Side-chain edits in a minibinder against the phosphatase SixA

The starting design was a helical minibinder of 90 residues, directed against the bacterial phosphohistidine phosphatase SixA. All structures and effects described here came from computation, and none was measured in the laboratory.

Target sequence: MKIFIMRHGEADACASSDAERPLTARGQSDSVAVAKTCQAQYGALTIDKVLVSPYLRAQQTWQQIENSCFAKDVQVCEDITPYGQADDVLEYILAMTEHQNLDSVMVVSHLPLVGYLVAECVADIPAPMFTPSTLYCIEYDVIARRGEVLWSVRP

Starting binder sequence: MTEEELKAILADPKFAKQRKFALNYLLGQIKEGKITDPEISKEEADEIVDLFDDQIYAVAEKVKDPEKRREAQRRLAAILVREVYEALAQ

Backbone model:
């Protein structure tokens, strides 16, 4: 199966709470640019399920890129906030994949979770750095419980 | 905010994974020669704050004035860099 892992775009520091910080104009344009680069280099993404953090900056990142993807279902996921646990998140994805017979899942989330989630999927690598709007594609073998990074796109 | 209050934020178990991720990244930057002084510039602090915007923002809930908040975030970044240098000296 494919697991797409994206960090939200650059967010404004000025908001009433961390969860309510919106994307900057740069965060919006960088997210669109990453999605368009991905489409040009790897084709339009077909995604059976998109999981999006409830934080505004993640929601807005998905909103910026949703027209560049073929997403069948989009769900707010409370487990992929900045404080989410990568091992628990991967187990949730695998259980949902089996139950719903999914071929692809996308996660729109935050540091450090996005980095640790890649390291949870791919054995023997350090958790990679994600600049804002960075997107990873992992080919994951659900039987072997192992994956490899196919590609990444940065803004 | 005081340096003690900022260190207490960084020591909170809630941020343990965020702190470890950031320290690991900063160690790499020092080894690559991209950070060369434990007393980082304002520009270096701003780059770290922007990169780790998901991790340094407990301050955002405690400091309402945007300029004072940003300065506290720079100081958190500086504390993290100094911690890496202190660990390397040991």
């Amino acid at each position: 199966m494919k697991i797409f892992i994206m960090r939200h775009g650059e967010a404004d520091a000025c908001a009433s709470s961390d969860a309510e910080r919106p994307l900057t104009a740069r965060g919006q344009s960088d997210s669109v640019a990453v999605a368009k680069t991905c489409q040009a280099q790897y084709g339009a993404l077909t995604i059976d399920k998109v999981l999006v953090s409830p934080y505004l900056r993640a929601q807005q990142t998905w909103q910026q890129i949703e027209n560049s993807c073929f997403a069948k279902d989009v769900q707010v996921c409370e487990d992929i906030t900045p404080y989410g646990q990568a091992d628990d998140v991967l187990e949730y994805i695998l259980a949902m994949t089996e139950h719903q017979n999914l071929d692809s899942v996308m996660v729109v989330s935050h540091l450090p979770l996005v980095g640790y989630l890649v390291a949870e999927c791919v054995a023997d690598i350090p958790a990679p750095m994600f600049t804002p709007s960075t997107l990873y594609c992992i080919e994951y073998d659900v039987i072997a419980r192992r994956g490899e990074v196919l590609w990444s796109v940065r803004p | 905010m005081t340096e003690e209050e900022l260190k207490a934020i960084l020591a909170d178990p809630k941020f343990a994974k965020q702190r470890k991720f950031a320290l690991n990244y900063l160690l790499g930057q020092i080894k690559e020669g991209k950070i060369t002084d434990p007393e980082i510039s304002k520009e270096e602090a701003d780059e770290i704050v922007d990169l780790f915007d998901d991790q340094i923002y407990a301050v955002a809930e405690k400091v309402k004035d945007p300029e004072k908040r940003r300065e506290a975030q720079r100081r958190l970044a500086a504390i993290l860099v100094r911690e890496v240098y202190e660990a390397l000296a040991q």

The binder met SixA mainly through helices 2 and 3. On helix 2, F21 lay in a hydrophobic patch formed by target L111, P112, Y116, A127 and M129, while binder K14, F15 and Q18 gathered around target Y83. On helix 3, L51 and F52 also reached the patch, and D53 and D54 formed salt bridges to a basic cluster of target R7, R21 and R57. Helix 4 touched target A13 and C14. Each mutant was made from the best design so far, called the parent, and compared with it.

1. F21V shortened the helix 2 residue whose ring spanned the target's hydrophobic patch. The mutant was predicted to bind far more weakly and was discarded. Valine only grazed target P112, which suggests that a small, branched side chain lacked the reach to cover this surface, hydrophobic though it was.

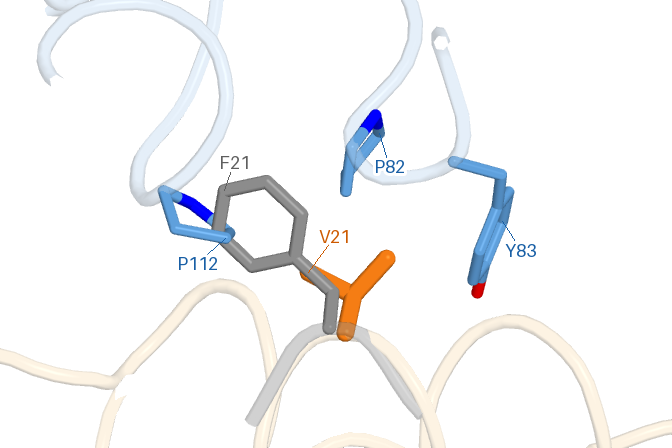
F21V near target P82, Y83 and P112, with the old binder laid onto the new pose, the old side chain gray, the new one orange and target residues blue. Each close-up shows one of several predicted models, with close polar atoms joined by dashes; the discussion ignores those that don't recur across predictions.

2. L51E and R69K were made together. On helix 3, L51 had rested against target M129 and T131, its backbone hydrogen-bonded to target R7; on helix 4, R69 had bonded to the backbone of target A13. Predicted binding was reduced, and the parent stayed. E51 kept the R7 and M129 contacts but lost T131, and K69 found no lasting partner. Either a charge beside nonpolar surface or the missing hydrogen bond could have been responsible.

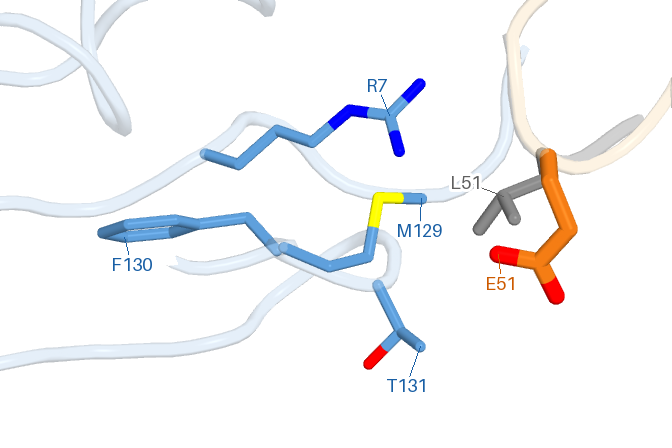
L51E beside target R7, M129, F130 and T131.

3. Y25W enlarged a helix 2 ring that lay against target M129, and A58G removed a helix 3 methyl group that had no steady contact. The pair was predicted to boost binding, and this mutant became the parent. W25 still lay against M129, and G58 gained no partner. The contacts did not explain the gain or show which edit supplied it.

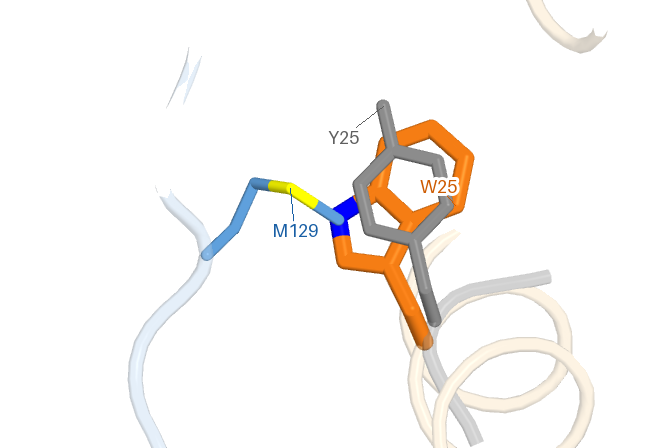
Y25W beside target M129.

4. D53Y and Y57D changed helix 3, where D53 had formed a salt bridge with target R21 and Y57 had leaned on target D18. The edits were predicted to be severely damaging and were dropped. Y53 made no stable contact, while D57 hydrogen-bonded to target Y83 but sat close to the acidic D18. A lost attraction and a new repulsion probably outweighed that hydrogen bond.

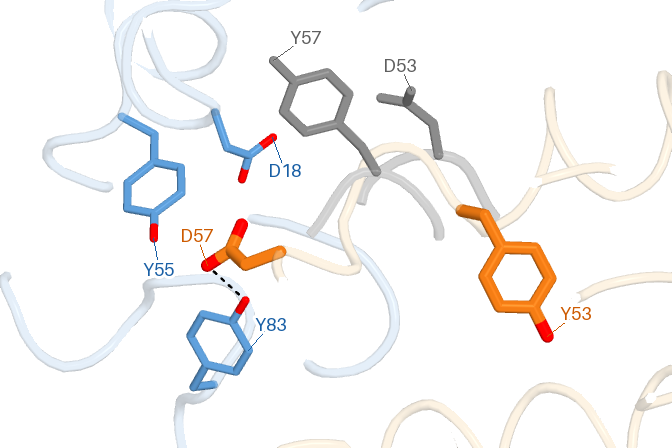
Y57D and D53Y with target D18, Y55 and Y83, the old binder laid onto the new pose.

5. K17E came with F52K. On helix 2, K17 had touched and hydrogen-bonded to target Q85, with its backbone bonded to target Y116; binder F52 had covered target L111 and M129. Predicted binding was greatly reduced, so neither edit was kept. E17 lost those hydrogen bonds, K52 retained only M129, and binder P66 left target C14. The lost bonds and a charge at the hydrophobic patch were both plausible costs.

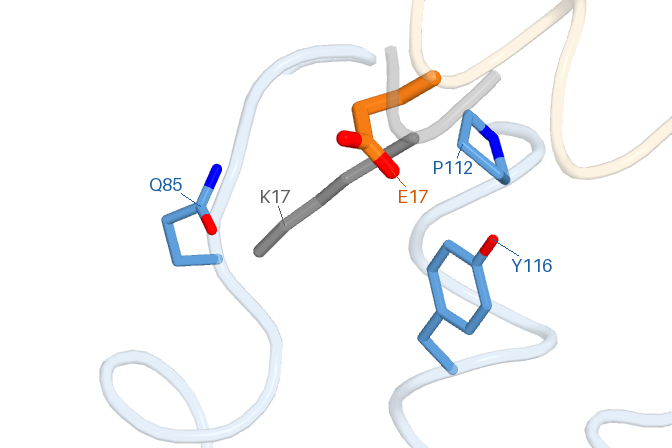
K17E near target Q85, P112 and Y116.

6. F52I and R69V replaced the ring on target L111 and M129 and the arginine bonded to target A13. The combination was expected to hurt binding and was set aside. I52 only skimmed target R7 and M129, and valine could not supply the hydrogen bond. Elsewhere, binder D53 and D54 gained contacts, but binder D50 approached the like-charged target E10. Both mutants that had given up R69 fared worse, though neither tested its loss alone.

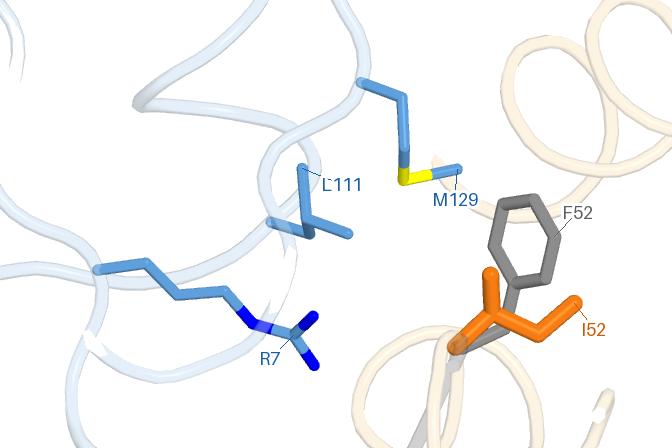
F52I with target R7, L111 and M129.

7. F52T put a small polar residue in place of the same ring, and E61H changed a loop residue that had lightly touched target D18. The mutant was predicted to bind much more weakly, leaving the parent in place. Neither new residue held a contact. Binder K17, L51 and P66 also lost their links to target Y116, T131 and C14, respectively, suggesting that the fit had loosened well beyond the edited sites.

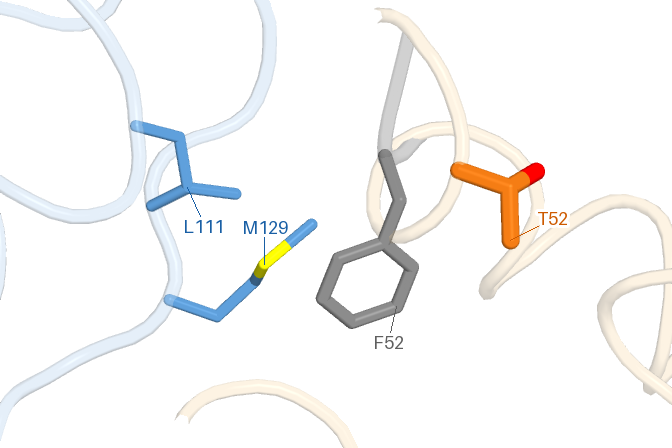
F52T near target L111 and M129.

8. F21I placed an aliphatic side chain larger than valine where the ring had covered the target's hydrophobic patch. It was predicted to diminish binding sharply and was not kept. I21 reached target L111, P112 and Y116 but missed A127 and M129, and the backbone hydrogen bonds from binder residues 17 and 21 to Y116 disappeared. The length and flat face of phenylalanine seemed necessary to span the whole patch.

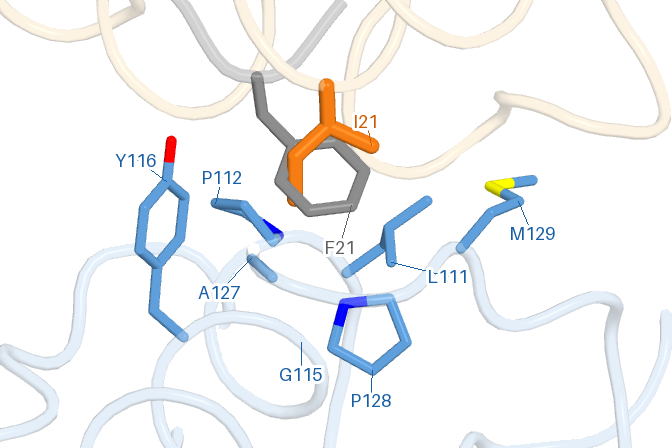
F21I among target L111, P112, Y116, A127 and M129.

9. K17R conserved the charge of the residue bonded to target Q85, while L51S shrank the one resting on target M129 and T131. The pair was expected to hurt binding badly and was rejected. R17 kept its hold on Q85 and touched target Y116, though without the backbone bond. S51 retained only its backbone bond to target R7. Losing leucine's nonpolar contacts was a likely cost, consistent with mutant 2, but K17R may have contributed.

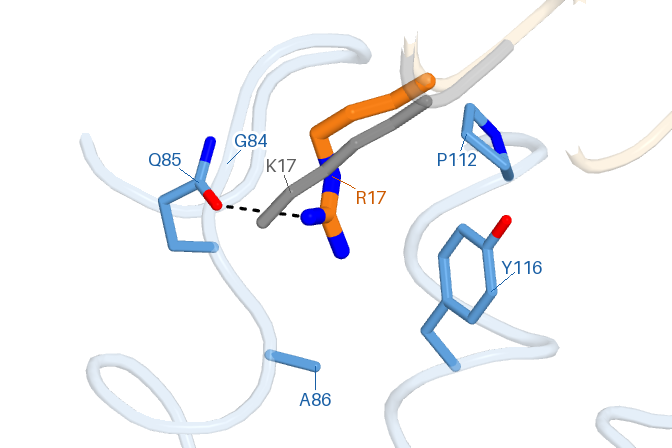
K17R near target Q85, P112 and Y116.

10. Q55F introduced a ring at a helix 3 position with no regular target contact. The edit was predicted to be advantageous and joined Y25W and A58G in the parent. F55 made no steady contact either, but binder D53 gained a salt bridge to target R7. The effect may therefore have been indirect, perhaps through the seating of helix 3.

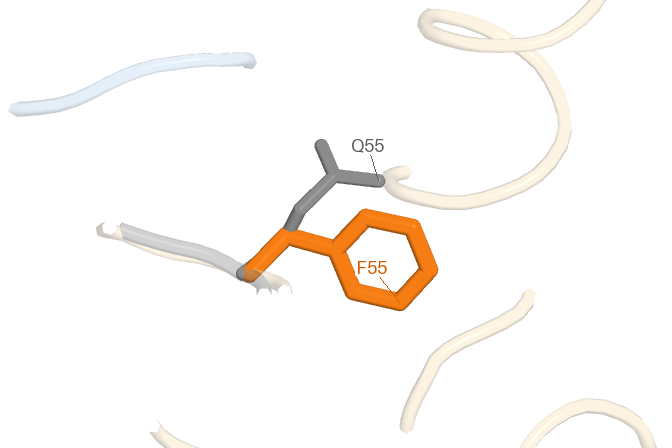
Q55F, with no target residue close enough to be drawn.

11. F21L and Y57R removed the ring in the hydrophobic patch and a tyrosine that had lain against target A13, D18 and R21, hydrogen-bonded to the A13 backbone. Predicted binding was strongly reduced, and the parent was retained. L21 lost target Y116 and M129, and its helix 2 neighbours lost contacts with target Y83 and Q85. R57 kept the hydrogen bond but brought positive charge beside target R21. Incomplete coverage and repulsion probably both counted against it.

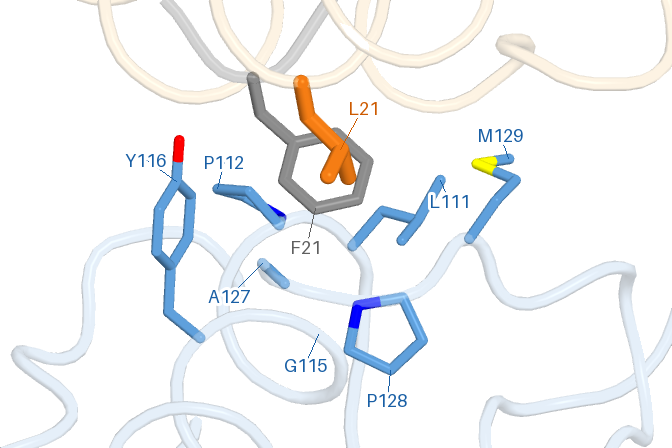
F21L among target L111, P112, Y116, A127 and M129.

12. W25Y restored the original residue where tryptophan had rested on target M129. Predicted binding was essentially unchanged, and the parent kept W25. Tyrosine made the same contact, so either ring appeared adequate. This hinted that A58G had mattered in mutant 3, although Q55F had since altered the background.

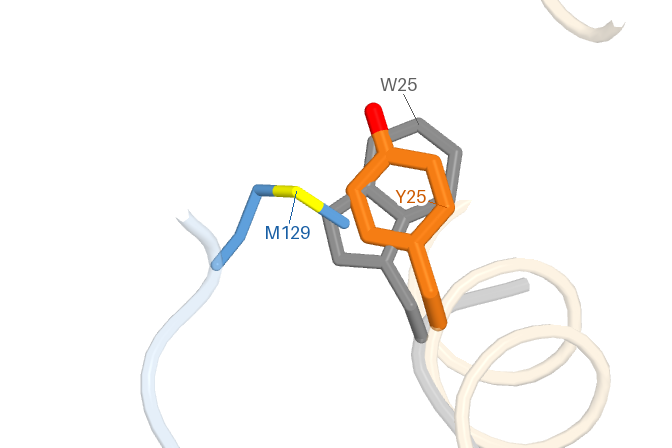
W25Y beside target M129.

13. Q18G removed a helix 2 side chain that had touched target Y83 and P112, and F52H put a smaller, polar ring in place of the one on target L111 and M129. Predicted binding was improved, and both edits were carried forward. The new residues made only glancing contacts. However, binder F21 now reached target P128 and binder D54 settled against target P82 and L111, while binder Y57 lost its hydrogen bond to target A13 and its contact with target D18. Smaller side chains may have let F21 and D54 seat more closely, but neither edit could be credited alone.

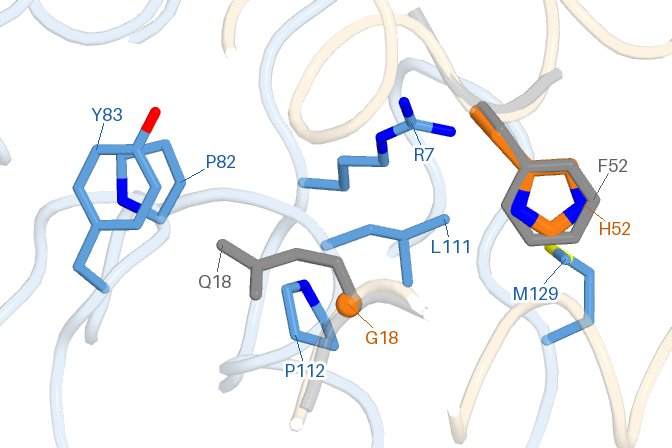
Q18G and F52H with target R7, P82, Y83, L111, P112 and M129.

14. F15V shortened a helix 2 residue lying on target Y83, and Y57W enlarged the ring beside target A13 and R21. The mutant was predicted to bind far more weakly and went no further. W57 hydrogen-bonded to the A13 backbone and touched target S17, D18 and R21, and other helix 3 residues gained contacts. Yet binder residues 14 and 15 both lost Y83, and the recent contacts with target P128 and P82 vanished. The losses around Y83 may have outweighed the gains.

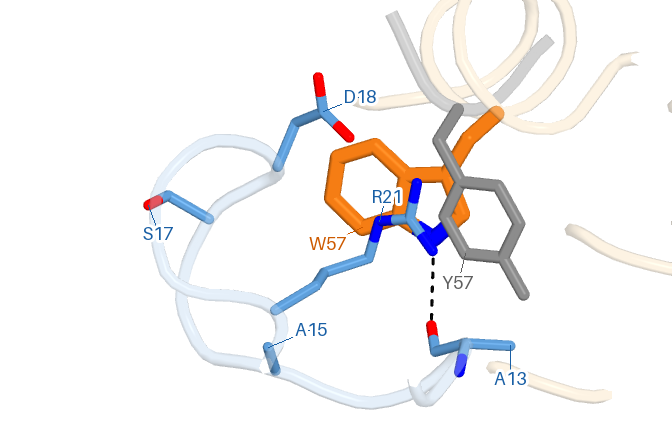
Y57W near target A13, S17, D18 and R21.

15. G58P replaced a helix 3 glycine that had brushed target D18 and Y83. The edit was predicted to be tolerated, with no clear gain, so G58 remained. Proline rested against D18, while binder E61 lost its packing there, perhaps an even trade. Proline often disrupts helices, but its position near the end of this one may have limited the cost.

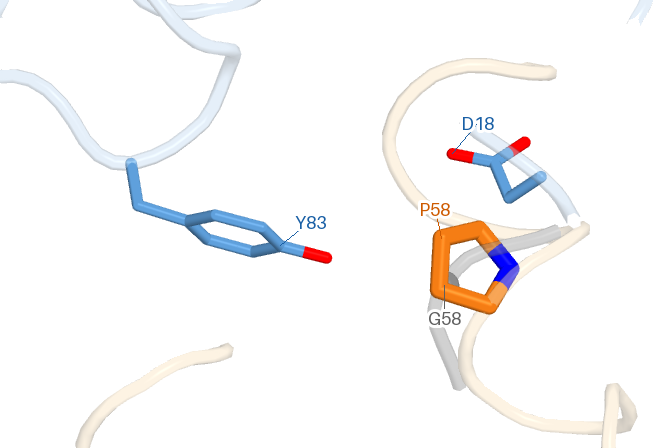
G58P near target D18 and Y83.

16. F21Y added a hydroxyl to the ring in the hydrophobic patch, and D53K reversed the charge that had paired with target R7 and R21. The pair was predicted to be highly damaging and was discarded. The binder could not be placed reliably on the target, so no new contacts could be read. Lysine facing arginines and a hydroxyl in nonpolar surroundings were both possible causes.

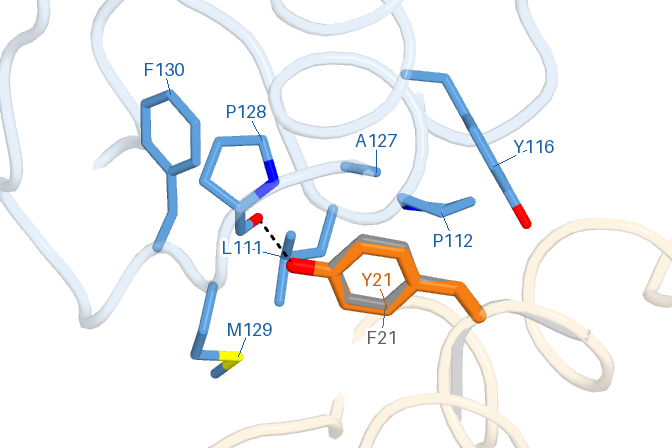
F21Y with target L111, P112, Y116, A127, P128 and M129.

The best design overall was mutant 13, which carried Q18G, Y25W, F52H, Q55F and A58G. It was predicted to bind far more tightly than the starting design, and its interface was modelled with confidence.

Final binder sequence: MTEEELKAILADPKFAKGRKFALNWLLGQIKEGKITDPEISKEEADEIVDLHDDFIYGVAEKVKDPEKRREAQRRLAAILVREVYEALAQ

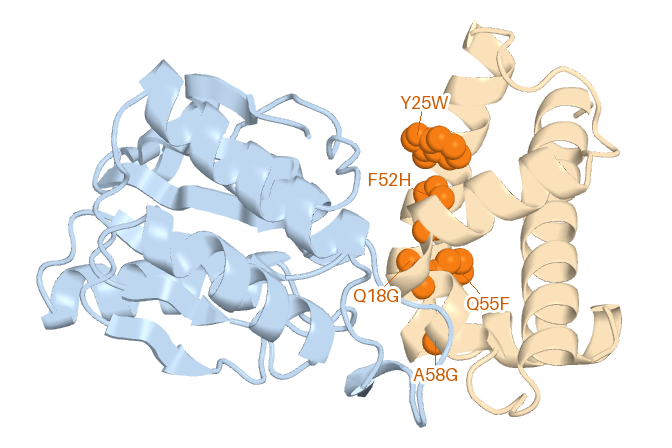
The whole final complex, with the target pale blue, the binder pale orange and the side chains that differ from the start as orange spheres.

Against SixA, the predictions favored a binder that joined a hydrophobic anchor to an acidic one. The clearest requirement was phenylalanine at binder position 21, spanning the target patch from L111 and P112 to M129; valine and isoleucine each failed to replace it. Binder D53 and D54 supplied negative charge to target R7, R21 and R57. D54 also hydrogen-bonded to target H8 and H110, although it was never edited and its importance was inferred from contacts alone.

Around these anchors, the favored binder had F15 against target Y83, K17 bonded to target Q85, L51 and either tyrosine or tryptophan at 25 against target M129, a neutral Y57 near target D18 and R21, and R69 bonded to target A13. Most of this evidence came from paired edits. The gains came with changes outside the anchors: glycine at 18 with histidine at 52, phenylalanine at 55, and glycine at 58 with tryptophan at 25. The predictions argued against shrinking F21 and, less certainly, against shrinking F15, removing the charge at 53, making 51 polar, placing either charge at 57, or putting lysine, isoleucine or threonine at 52.